Interviewer: The target is a bacterial zinc uptake regulation protein: MPLLTEKLTSNQQTVLNLLEGTKGPLKAYAILFDIQKKGIKSPLQVYRALDKLIEIGKVHKIESKNSYIACSNNNCNSQTSTSFLICEMCDKVTELKKNNLSVYFSKESEKSNFKYTKHNLEIFGICQKCKKKI

The starting minibinder is: GKTEKELNRDLLNAKSMEEAYLIMAAYYMDNGLMQQFMKEHEKYVDVSEMSDEEQDKLYEQGFKEKVKARVAELKANQ

Folding the sequences together gives this model.
């Protein structure tokens, strides 16, 4: 393996492929269950793959759900701010794209003499499908 | 989720250390304990200079030793 990490390892690619093909976030044990057929046998291999994918920005952790979702943007990296809409009824997660949250947070941070760098938001509510059920 | 009492019972009934390992790993994954285990293990070992393969072996060995110690303690308390 080259010392330059220009490409993902087999385990990392397998985990990323699963998350990209799955609607919604998955817990680590669900990831392991689905990919054991592809040669990943250890829970620790799954966690290490997730850590690397998060480090490079390809995967995001949904902290409130202890779950993982593939980044939906084309230019994800470790410095990208993230914002998620999370449905309280069905757990559907939608990543917000283009928005002015960085500008707003930069302004608010400056009021406290604080240098803004990035943010991670989880926004809870009711999705359109679940609104129809109310 | 499996309770700690259920975990201990399953570990004592395991037919091999390999089975005990899988039982404990599933419990740790279900309860969000696996990341805590890795961070605690890193406290005494600098992993930043290790390859992915070296880190995998380190954590795997550490977790196996944790399983062995748990089973031995449970058997001693029977």
């Amino acid at each position: 393996m080259p010392l330059l990490t220009e490409k993902l390892t087999s385990n990392q690619q397998t985990v990323l492929n699963l998350l990209e093909g799955t609607k919604g976030p998955l817990k680590a044990y669900a990831i392991l269950f689905d990919i054991q057929k592809k040669g990943i046998k250890s829970p620790l291999q799954v966690y290490r793959a997730l850590d690397k994918l998060i480090e490079i920005g390809k995967v995001h952790k949904i902290e409130s759900k202890n779950s993982y979702i593939a980044c939906s943007n084309n230019n994800c990296n470790s410095q990208t701010s993230t914002s998620f809409l999370i449905c309280e009824m069905c757990d559907k997660v939608t990543e917000l794209k283009k928005n002015n949250l960085s500008v707003y947070f930069s302004k608010e941070s400056e009021k406290s003499n604080f240098k803004y760098t990035k943010h991670n938001l989880e926004i809870f509510g009711i999705c359109q499908k679940c609104k129809k059920k109310i | 989720g499996k309770t700690e009492k259920e975990l201990n019972r399953d570990l004592l009934n395991a037919k091999s250390m390999e089975e005990a390992y899988l039982i404990m790993a599933a419990y740790y994954m279900d309860n969000g304990l696996m990341q805590q285990f890795m961070k605690e293990h890193e406290k005494y070992v600098d992993v930043s200079e290790m390859s992915d393969e070296e880190q995998d072996k380190l954590y795997e060995q550490g977790f196996k030793e944790k399983v062995k110690a748990r089973v031995a303690e449970l058997k001693a308390n029977q």

Designer: All structures and binding changes here are computed predictions, not measurements.

Interviewer: What does Asp30→Arg do in the binder's second helix?

Designer: Asp30 only grazes target Tyr29, and replacing it leaves predicted binding about the same. Arginine lies against that ring, and binder Met29 adds packing and a backbone hydrogen bond to target Tyr47, but these contacts bring no clear benefit. The starting design remains the template, the best design so far, on which each variant is built.

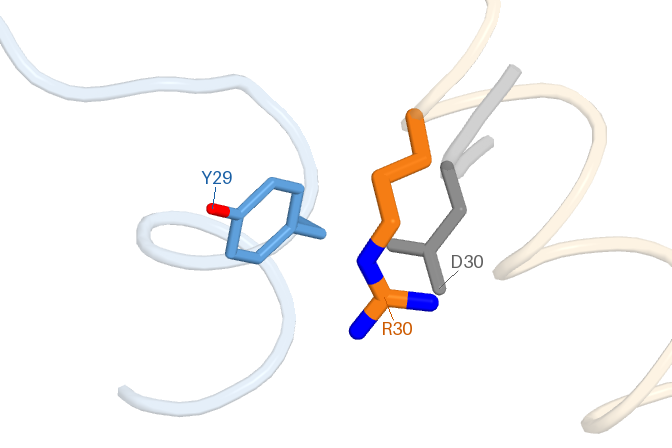
Asp30→Arg beside target Tyr29, with the old side chain gray, the new one orange and target residues blue. In every panel, a dashed line is a polar contact in that particular model; some don't hold up in repeat predictions, and the text doesn't count them.

Interviewer: And Glu53→Met, in the fourth helix?

Designer: Glu53 has no steady partner on the target. Predicted binding hardly moves, so the template stays. The variant's placement is uncertain, however, making this weak evidence that methionine is tolerated.

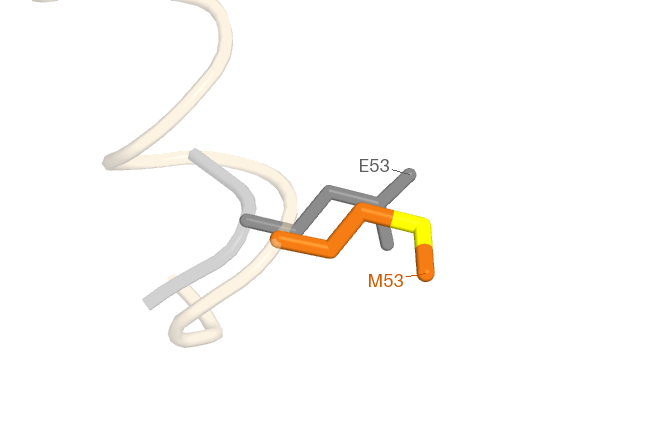
Glu53→Met, with no target residue near enough to be drawn.

Interviewer: What about Met29→Val, in the second helix?

Designer: Met29 rests against target Ala28, Leu32 and Pro43. Valine gives a predicted gain, and this variant becomes the template. The binder shifts, setting Val29 against target Ala28, Tyr47 and Tyr68 and binder Leu22 against target Gln36, while binder Gln35 and Tyr59 lose their packing on target Tyr47 and Arg48, respectively. The shorter hydrophobic side chain may let the helix settle differently.

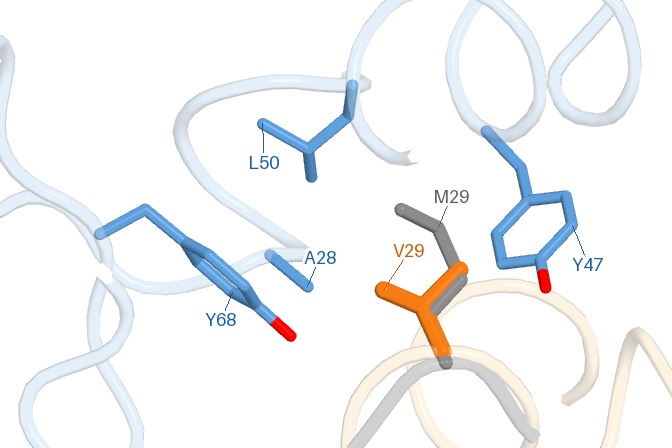
Met29→Val near target Ala28, Tyr47, Leu50 and Tyr68, with the old binder laid onto the new pose.

Interviewer: How does Leu22→Gln/Met38→Phe/Met50→Leu/Asp56→Gln fare?

Designer: Leu22 touches target Gln36, and Met38, in the third helix, touches target Tyr47. Loop residue Met50 has no steady contact, while Asp56 meets target Gln45 and forms a salt bridge with target Arg48. The result is a large predicted loss, with no reliable placement. A polar residue at 22 or a rigid ring at 38 could be responsible, but the effects cannot be separated.

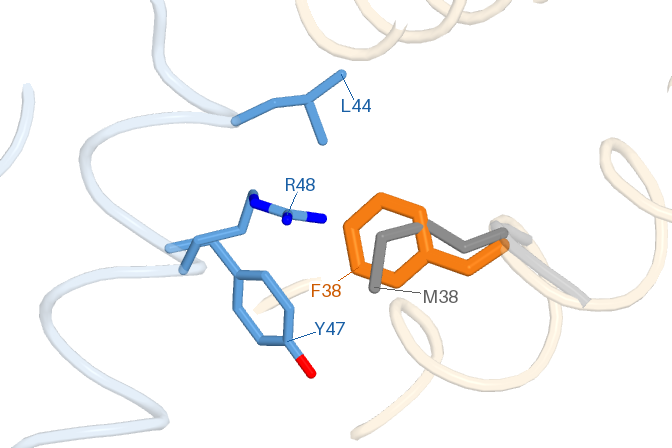
Met38→Phe near target Leu44, Tyr47 and Arg48, with the variant laid onto the template's pose.

Interviewer: And Leu22→Gln/Ile23→Val/Ala25→Met/Gln35→Val?

Designer: Leu22 and Ala25 sit against target Gln36 and Pro43, respectively, while Ile23 and Gln35 just brush target Tyr29 and Tyr47. This combination brings a large predicted loss, and no dependable complex emerges. Methionine may be too bulky beside the target's proline, though that is only one candidate explanation.

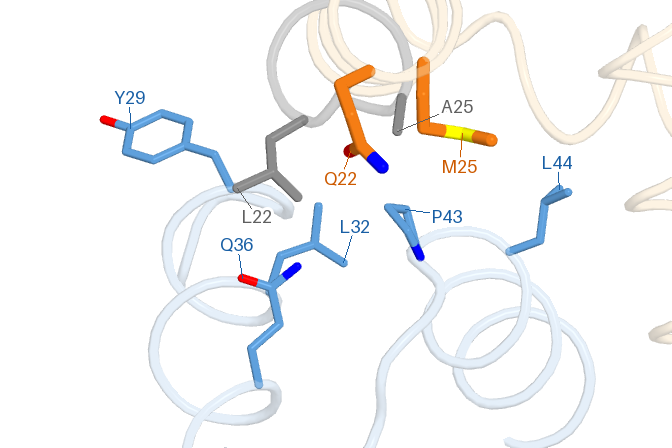
Ala25→Met/Leu22→Gln near target Tyr29, Leu32, Gln36, Pro43 and Leu44.

Interviewer: What happens with Glu60→Leu?

Designer: Glu60, in the fourth helix, lies against target Ser42. The substitution yields a predicted gain and joins Val29 in the template. Leucine itself only skims target Pro43, but binder Met38 and Tyr59 now reach target Leu44, and binder Leu22 reaches target Tyr29. Binder Tyr21 loses its contact with target Pro43. The benefit probably comes indirectly, through better hydrophobic packing elsewhere.

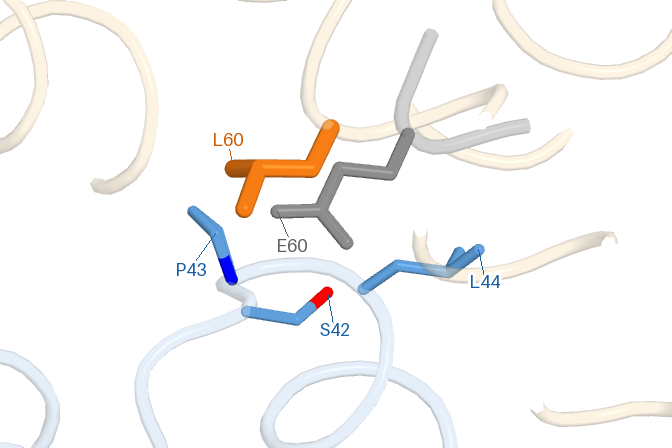
Glu60→Leu near target Ser42, Pro43 and Leu44.

Interviewer: What about Gly1→Asn, at the binder's amino terminus?

Designer: Gly1 makes glancing contact with target Asn66. The prediction is essentially unchanged, and glycine stays. The new side chain forms a hydrogen bond to Asn66, but at a flexible chain end that may merely replace bonds to water.

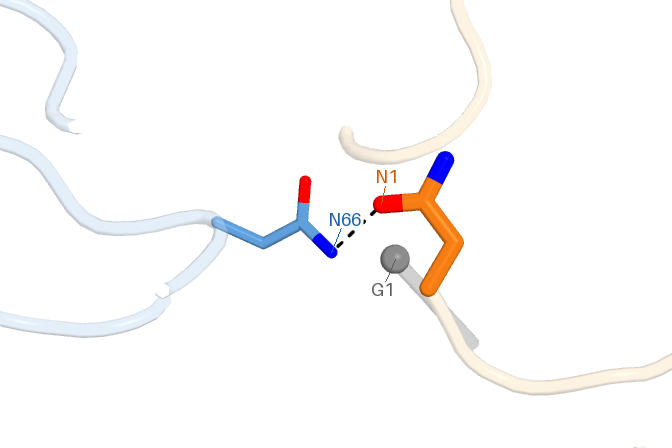
Gly1→Asn beside target Asn66.

Interviewer: What comes of Leu22→Lys/Ala26→Leu/Met34→Trp/Asp56→Glu?

Designer: Leu22 now nestles among target Tyr29, Leu32, Phe33 and Gln36. Ala26 meets target Ala28 and Tyr29, Met34 meets target Pro43 and Tyr47, and Asp56 has a hydrogen bond to target Gln45 alongside its salt bridge. The predicted loss is large, leaving the binder's position unresolved. Added charge and bulk plausibly disrupt a closely fitted hydrophobic face, although no single substitution can be blamed.

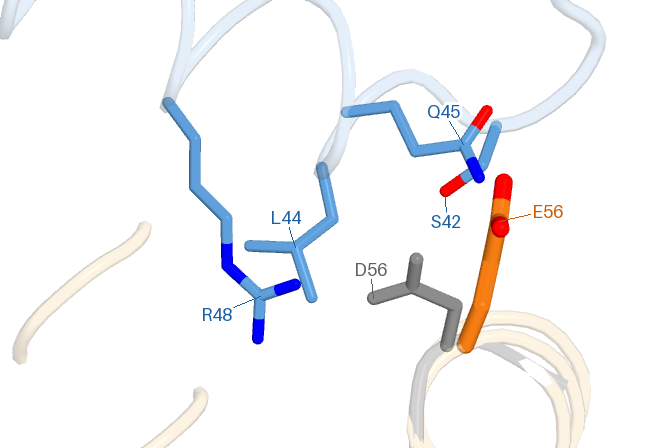
Asp56→Glu near target Ser42, Leu44, Gln45 and Arg48, with the variant laid onto the template's pose.

Interviewer: And Ile23→Leu, in the second helix?

Designer: Ile23 leans on target Tyr29. There is no appreciable predicted gain or loss, so the template keeps isoleucine. Leucine touches the same ring, suggesting that this contact tolerates either branching pattern.

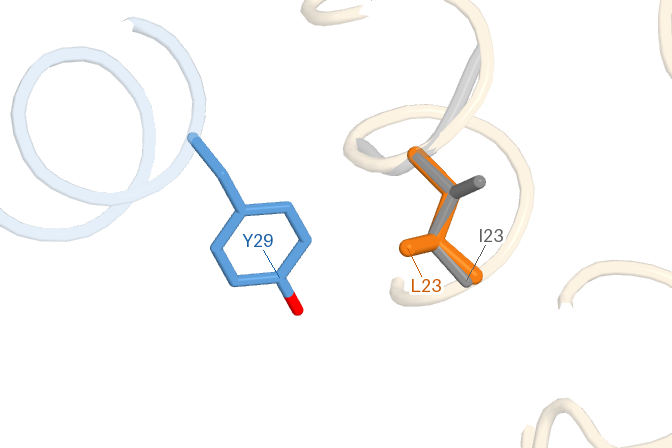
Ile23→Leu beside target Tyr29.

Interviewer: What does Ala25→Gln do?

Designer: Ala25 holds its methyl group against target Pro43. Glutamine causes a large predicted loss, and the binder cannot be placed with confidence. The second helix probably approaches too closely for a long side chain, which would also fit the earlier variant containing methionine here.

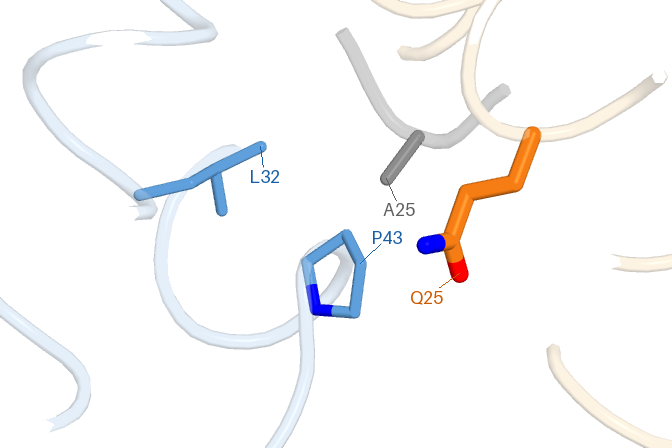
Ala25→Gln near target Leu32 and Pro43.

Interviewer: And next door, Ala26→Asp?

Designer: Ala26 is tucked against target Ala28 and Tyr29. A large predicted loss follows, without a trustworthy pose. Aspartate adds both size and charge, and a snug, nonpolar site would likely strip water from its carboxylate without offering a partner in return.

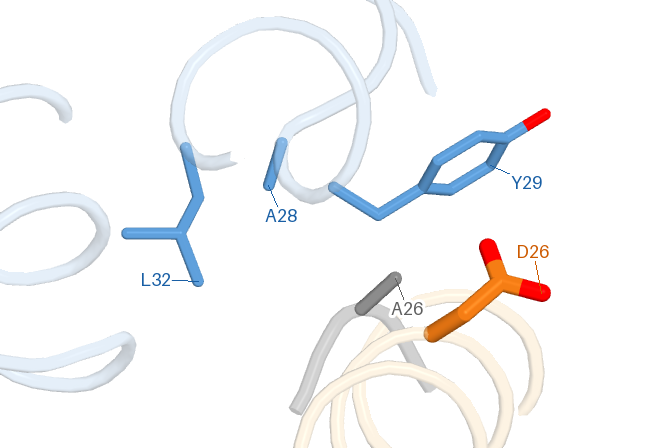
Ala26→Asp near target Ala28, Tyr29 and Leu32.

Interviewer: How does Asp56→Gln behave on its own?

Designer: Asp56 hydrogen-bonds to target Gln45 and pairs with the charge of target Arg48. Predicted binding holds about level, and the template is unchanged. Glutamine stays against Gln45 and hydrogen-bonds to target Ser42, while binder Asp52 picks up a salt bridge to Arg48. A negative charge at 56 therefore seems dispensable when other polar contacts compensate.

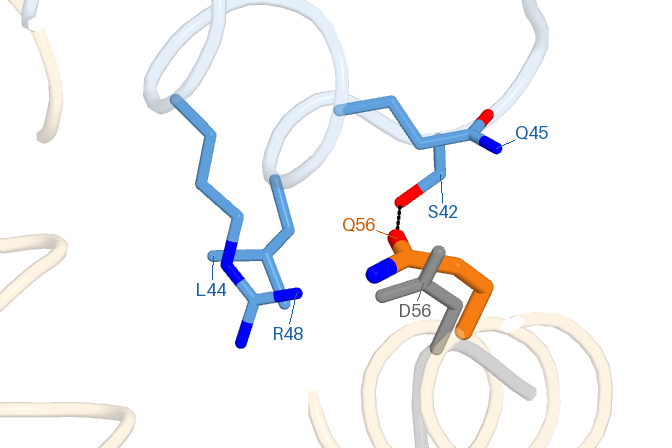
Asp56→Gln near target Ser42, Leu44, Gln45 and Arg48.

Interviewer: What about Leu22→Val/Ala26→Gln/Met34→Arg/Met38→Gln?

Designer: Leu22 and Ala26 cover the patch around target Tyr29, while the two third-helix methionines together cover target Pro43, Leu44 and Tyr47. This variant shows a large predicted loss and no well-defined binding mode. It probably weakens both hydrophobic patches at once, but each substitution's share is unknown.

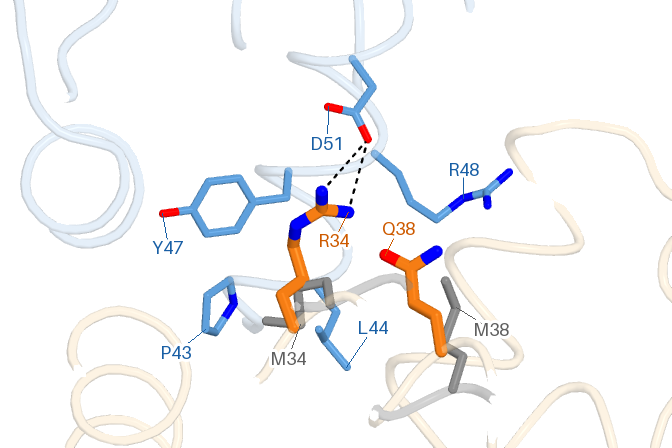
Met34→Arg/Met38→Gln near target Pro43, Leu44, Tyr47, Arg48 and Asp51.

Interviewer: And Gly1→Gln/Glu19→Ser/Asp56→Ser/Leu60→Val?

Designer: Gly1, Glu19 and Leu60 lightly touch target Asn66, Tyr29 and Pro43, respectively. Only Asp56 is firmly engaged, with target Gln45 and Arg48. Together the substitutions produce a large predicted loss and an uncertain pose. Serine may be too short to maintain those polar contacts, though the other changes could matter too.

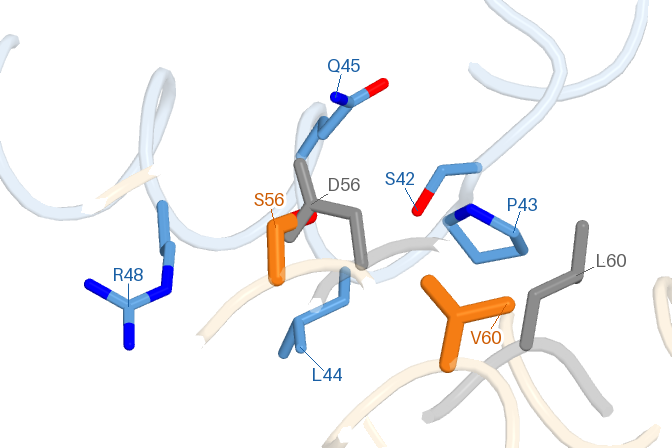
Asp56→Ser/Leu60→Val near target Ser42, Pro43, Leu44, Gln45 and Arg48.

Interviewer: What happens with Asp56→Ile?

Designer: This replaces the same partner of target Gln45 and Arg48, and the predicted loss is large. No convincing placement remains. Unlike glutamine, isoleucine has a side chain that cannot hydrogen-bond and that branches near the backbone, so it likely suits this polar site poorly.

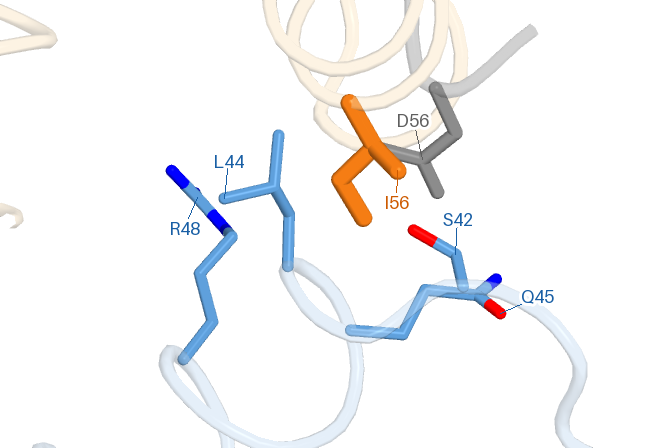
Asp56→Ile near target Ser42, Leu44, Gln45 and Arg48.

Interviewer: How about Leu22→Met?

Designer: Leu22 contacts target Tyr29, Leu32, Phe33 and Gln36. Methionine gives a predicted loss. It keeps Leu32 and Gln36 but gives up the aromatic rings, and binder Met38 slips off target Leu44. Leucine's branched shape apparently fills this site better than a flexible, unbranched chain.

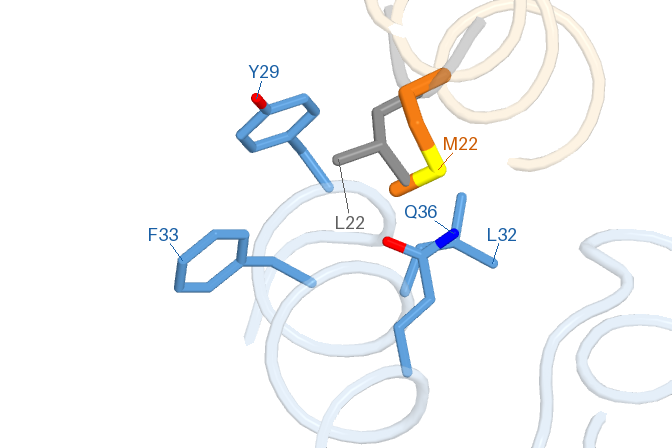
Leu22→Met near target Tyr29, Leu32, Phe33 and Gln36.

Interviewer: And Met34→Val, in the third helix?

Designer: Met34 spans target Pro43 and Tyr47. Shortening it leads to a predicted loss. Valine retains only Tyr47, and a backbone hydrogen bond between binder Asp30 and target Lys61 disappears. This position seems to need reach as well as hydrophobicity.

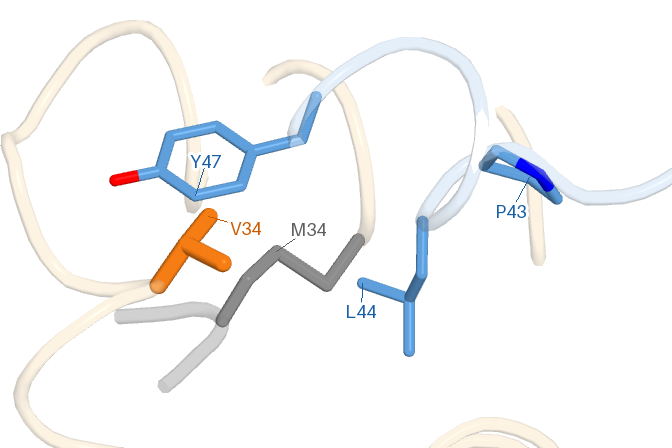
Met34→Val near target Pro43, Leu44 and Tyr47.

Interviewer: What does Ala25→Met/Ala26→Trp/Gln35→Trp/Asp56→Trp do?

Designer: The alanines fit against target Pro43, Ala28 and Tyr29, Gln35 grazes target Tyr47, and Asp56 engages target Gln45 and Arg48. The outcome is a large predicted loss, with no reliable pose to inspect. Crowding at the alanine sites and lost polar bonding at 56 are both plausible. The template still carries just Met29→Val/Glu60→Leu.

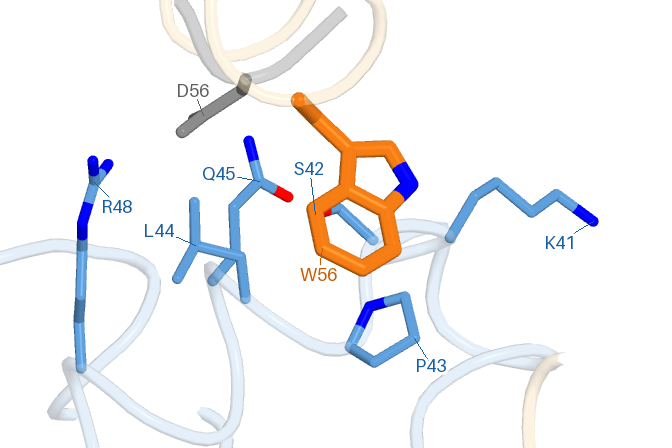
Asp56→Trp near target Lys41, Ser42, Gln45 and Arg48, with the variant laid onto the template's pose.

Interviewer: And Asn8→Asp/Val29→Met/Asp56→Asn/Leu60→Glu?

Designer: Asn8, in the first helix, has no steady target contact. Val29 now rests on target Ala28, Asp56 bonds with target Gln45 and Arg48, and Leu60 skims target Pro43. This variant gives a large predicted gain and becomes the template.

Met29 reaches target Ala28, Leu32, Tyr47 and Tyr68. Asn56 lies against target Gln45 and hydrogen-bonds to target Arg48, Glu60 makes only marginal contacts, and Asp8 has no steady partner. Binder Tyr21 gains target Pro43 and Leu44, and binder Leu22 trades target Leu32 for Pro43. Binder Asp30 loses its bond to target Lys61, and binder Met38 leaves target Leu44.

Positions 29 and 60 are back to their starting residues, so their earlier gains may depend on context. A neutral amide at 56 might favor this broader packing, but no variant isolates it.

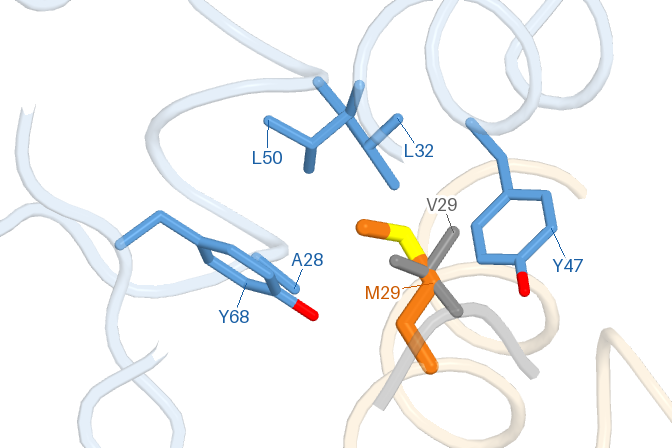
Val29→Met near target Ala28, Leu32, Tyr47, Leu50 and Tyr68.

Interviewer: Which design is best overall?

Designer: That variant, with this sequence: GKTEKELDRDLLNAKSMEEAYLIMAAYYMDNGLMQQFMKEHEKYVDVSEMSDEEQNKLYEQGFKEKVKARVAELKANQ

It has a confidently modelled interface and a large predicted gain over the start, yet differs from it only by Asn8→Asp/Asp56→Asn. Only position 56 is in steady contact with the target, but the contacts do not settle how the two share the benefit.

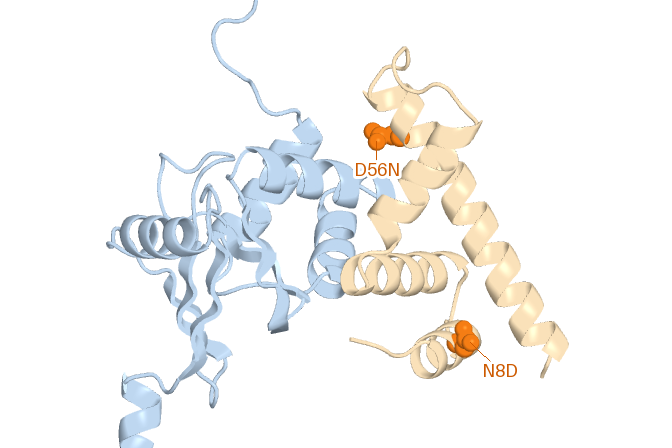
The whole final complex, with the target pale blue, the binder pale orange and the Asn8→Asp/Asp56→Asn side chains as orange spheres.

Interviewer: So what does this target want from a binder?

Designer: The predictions favor a closely fitted hydrophobic face with a polar edge. On the binder's second helix, that means branched Leu22 against target Tyr29 and Phe33, small alanines at 25 and 26, and a hydrophobic residue at 29, methionine or valine depending on context. Binder Met34 and Met38 supply long nonpolar chains over target Tyr47, while the rings of binder Tyr21, Tyr59 and Phe63 gather around target Leu44.

At the edge, binder Asp52, Gln55 and Asn56 offer polar partners to target Arg48. Position 56 appears to need hydrogen bonding more than charge: asparagine is in the best design, and aspartate and glutamine perform alike.

The predictions argue against bulk or charge at the two alanine sites, isoleucine at 56, methionine at 22 and shortening Met34 to valine. Extra peripheral contacts, such as those from binder positions 1 and 30, bring no clear predicted gain.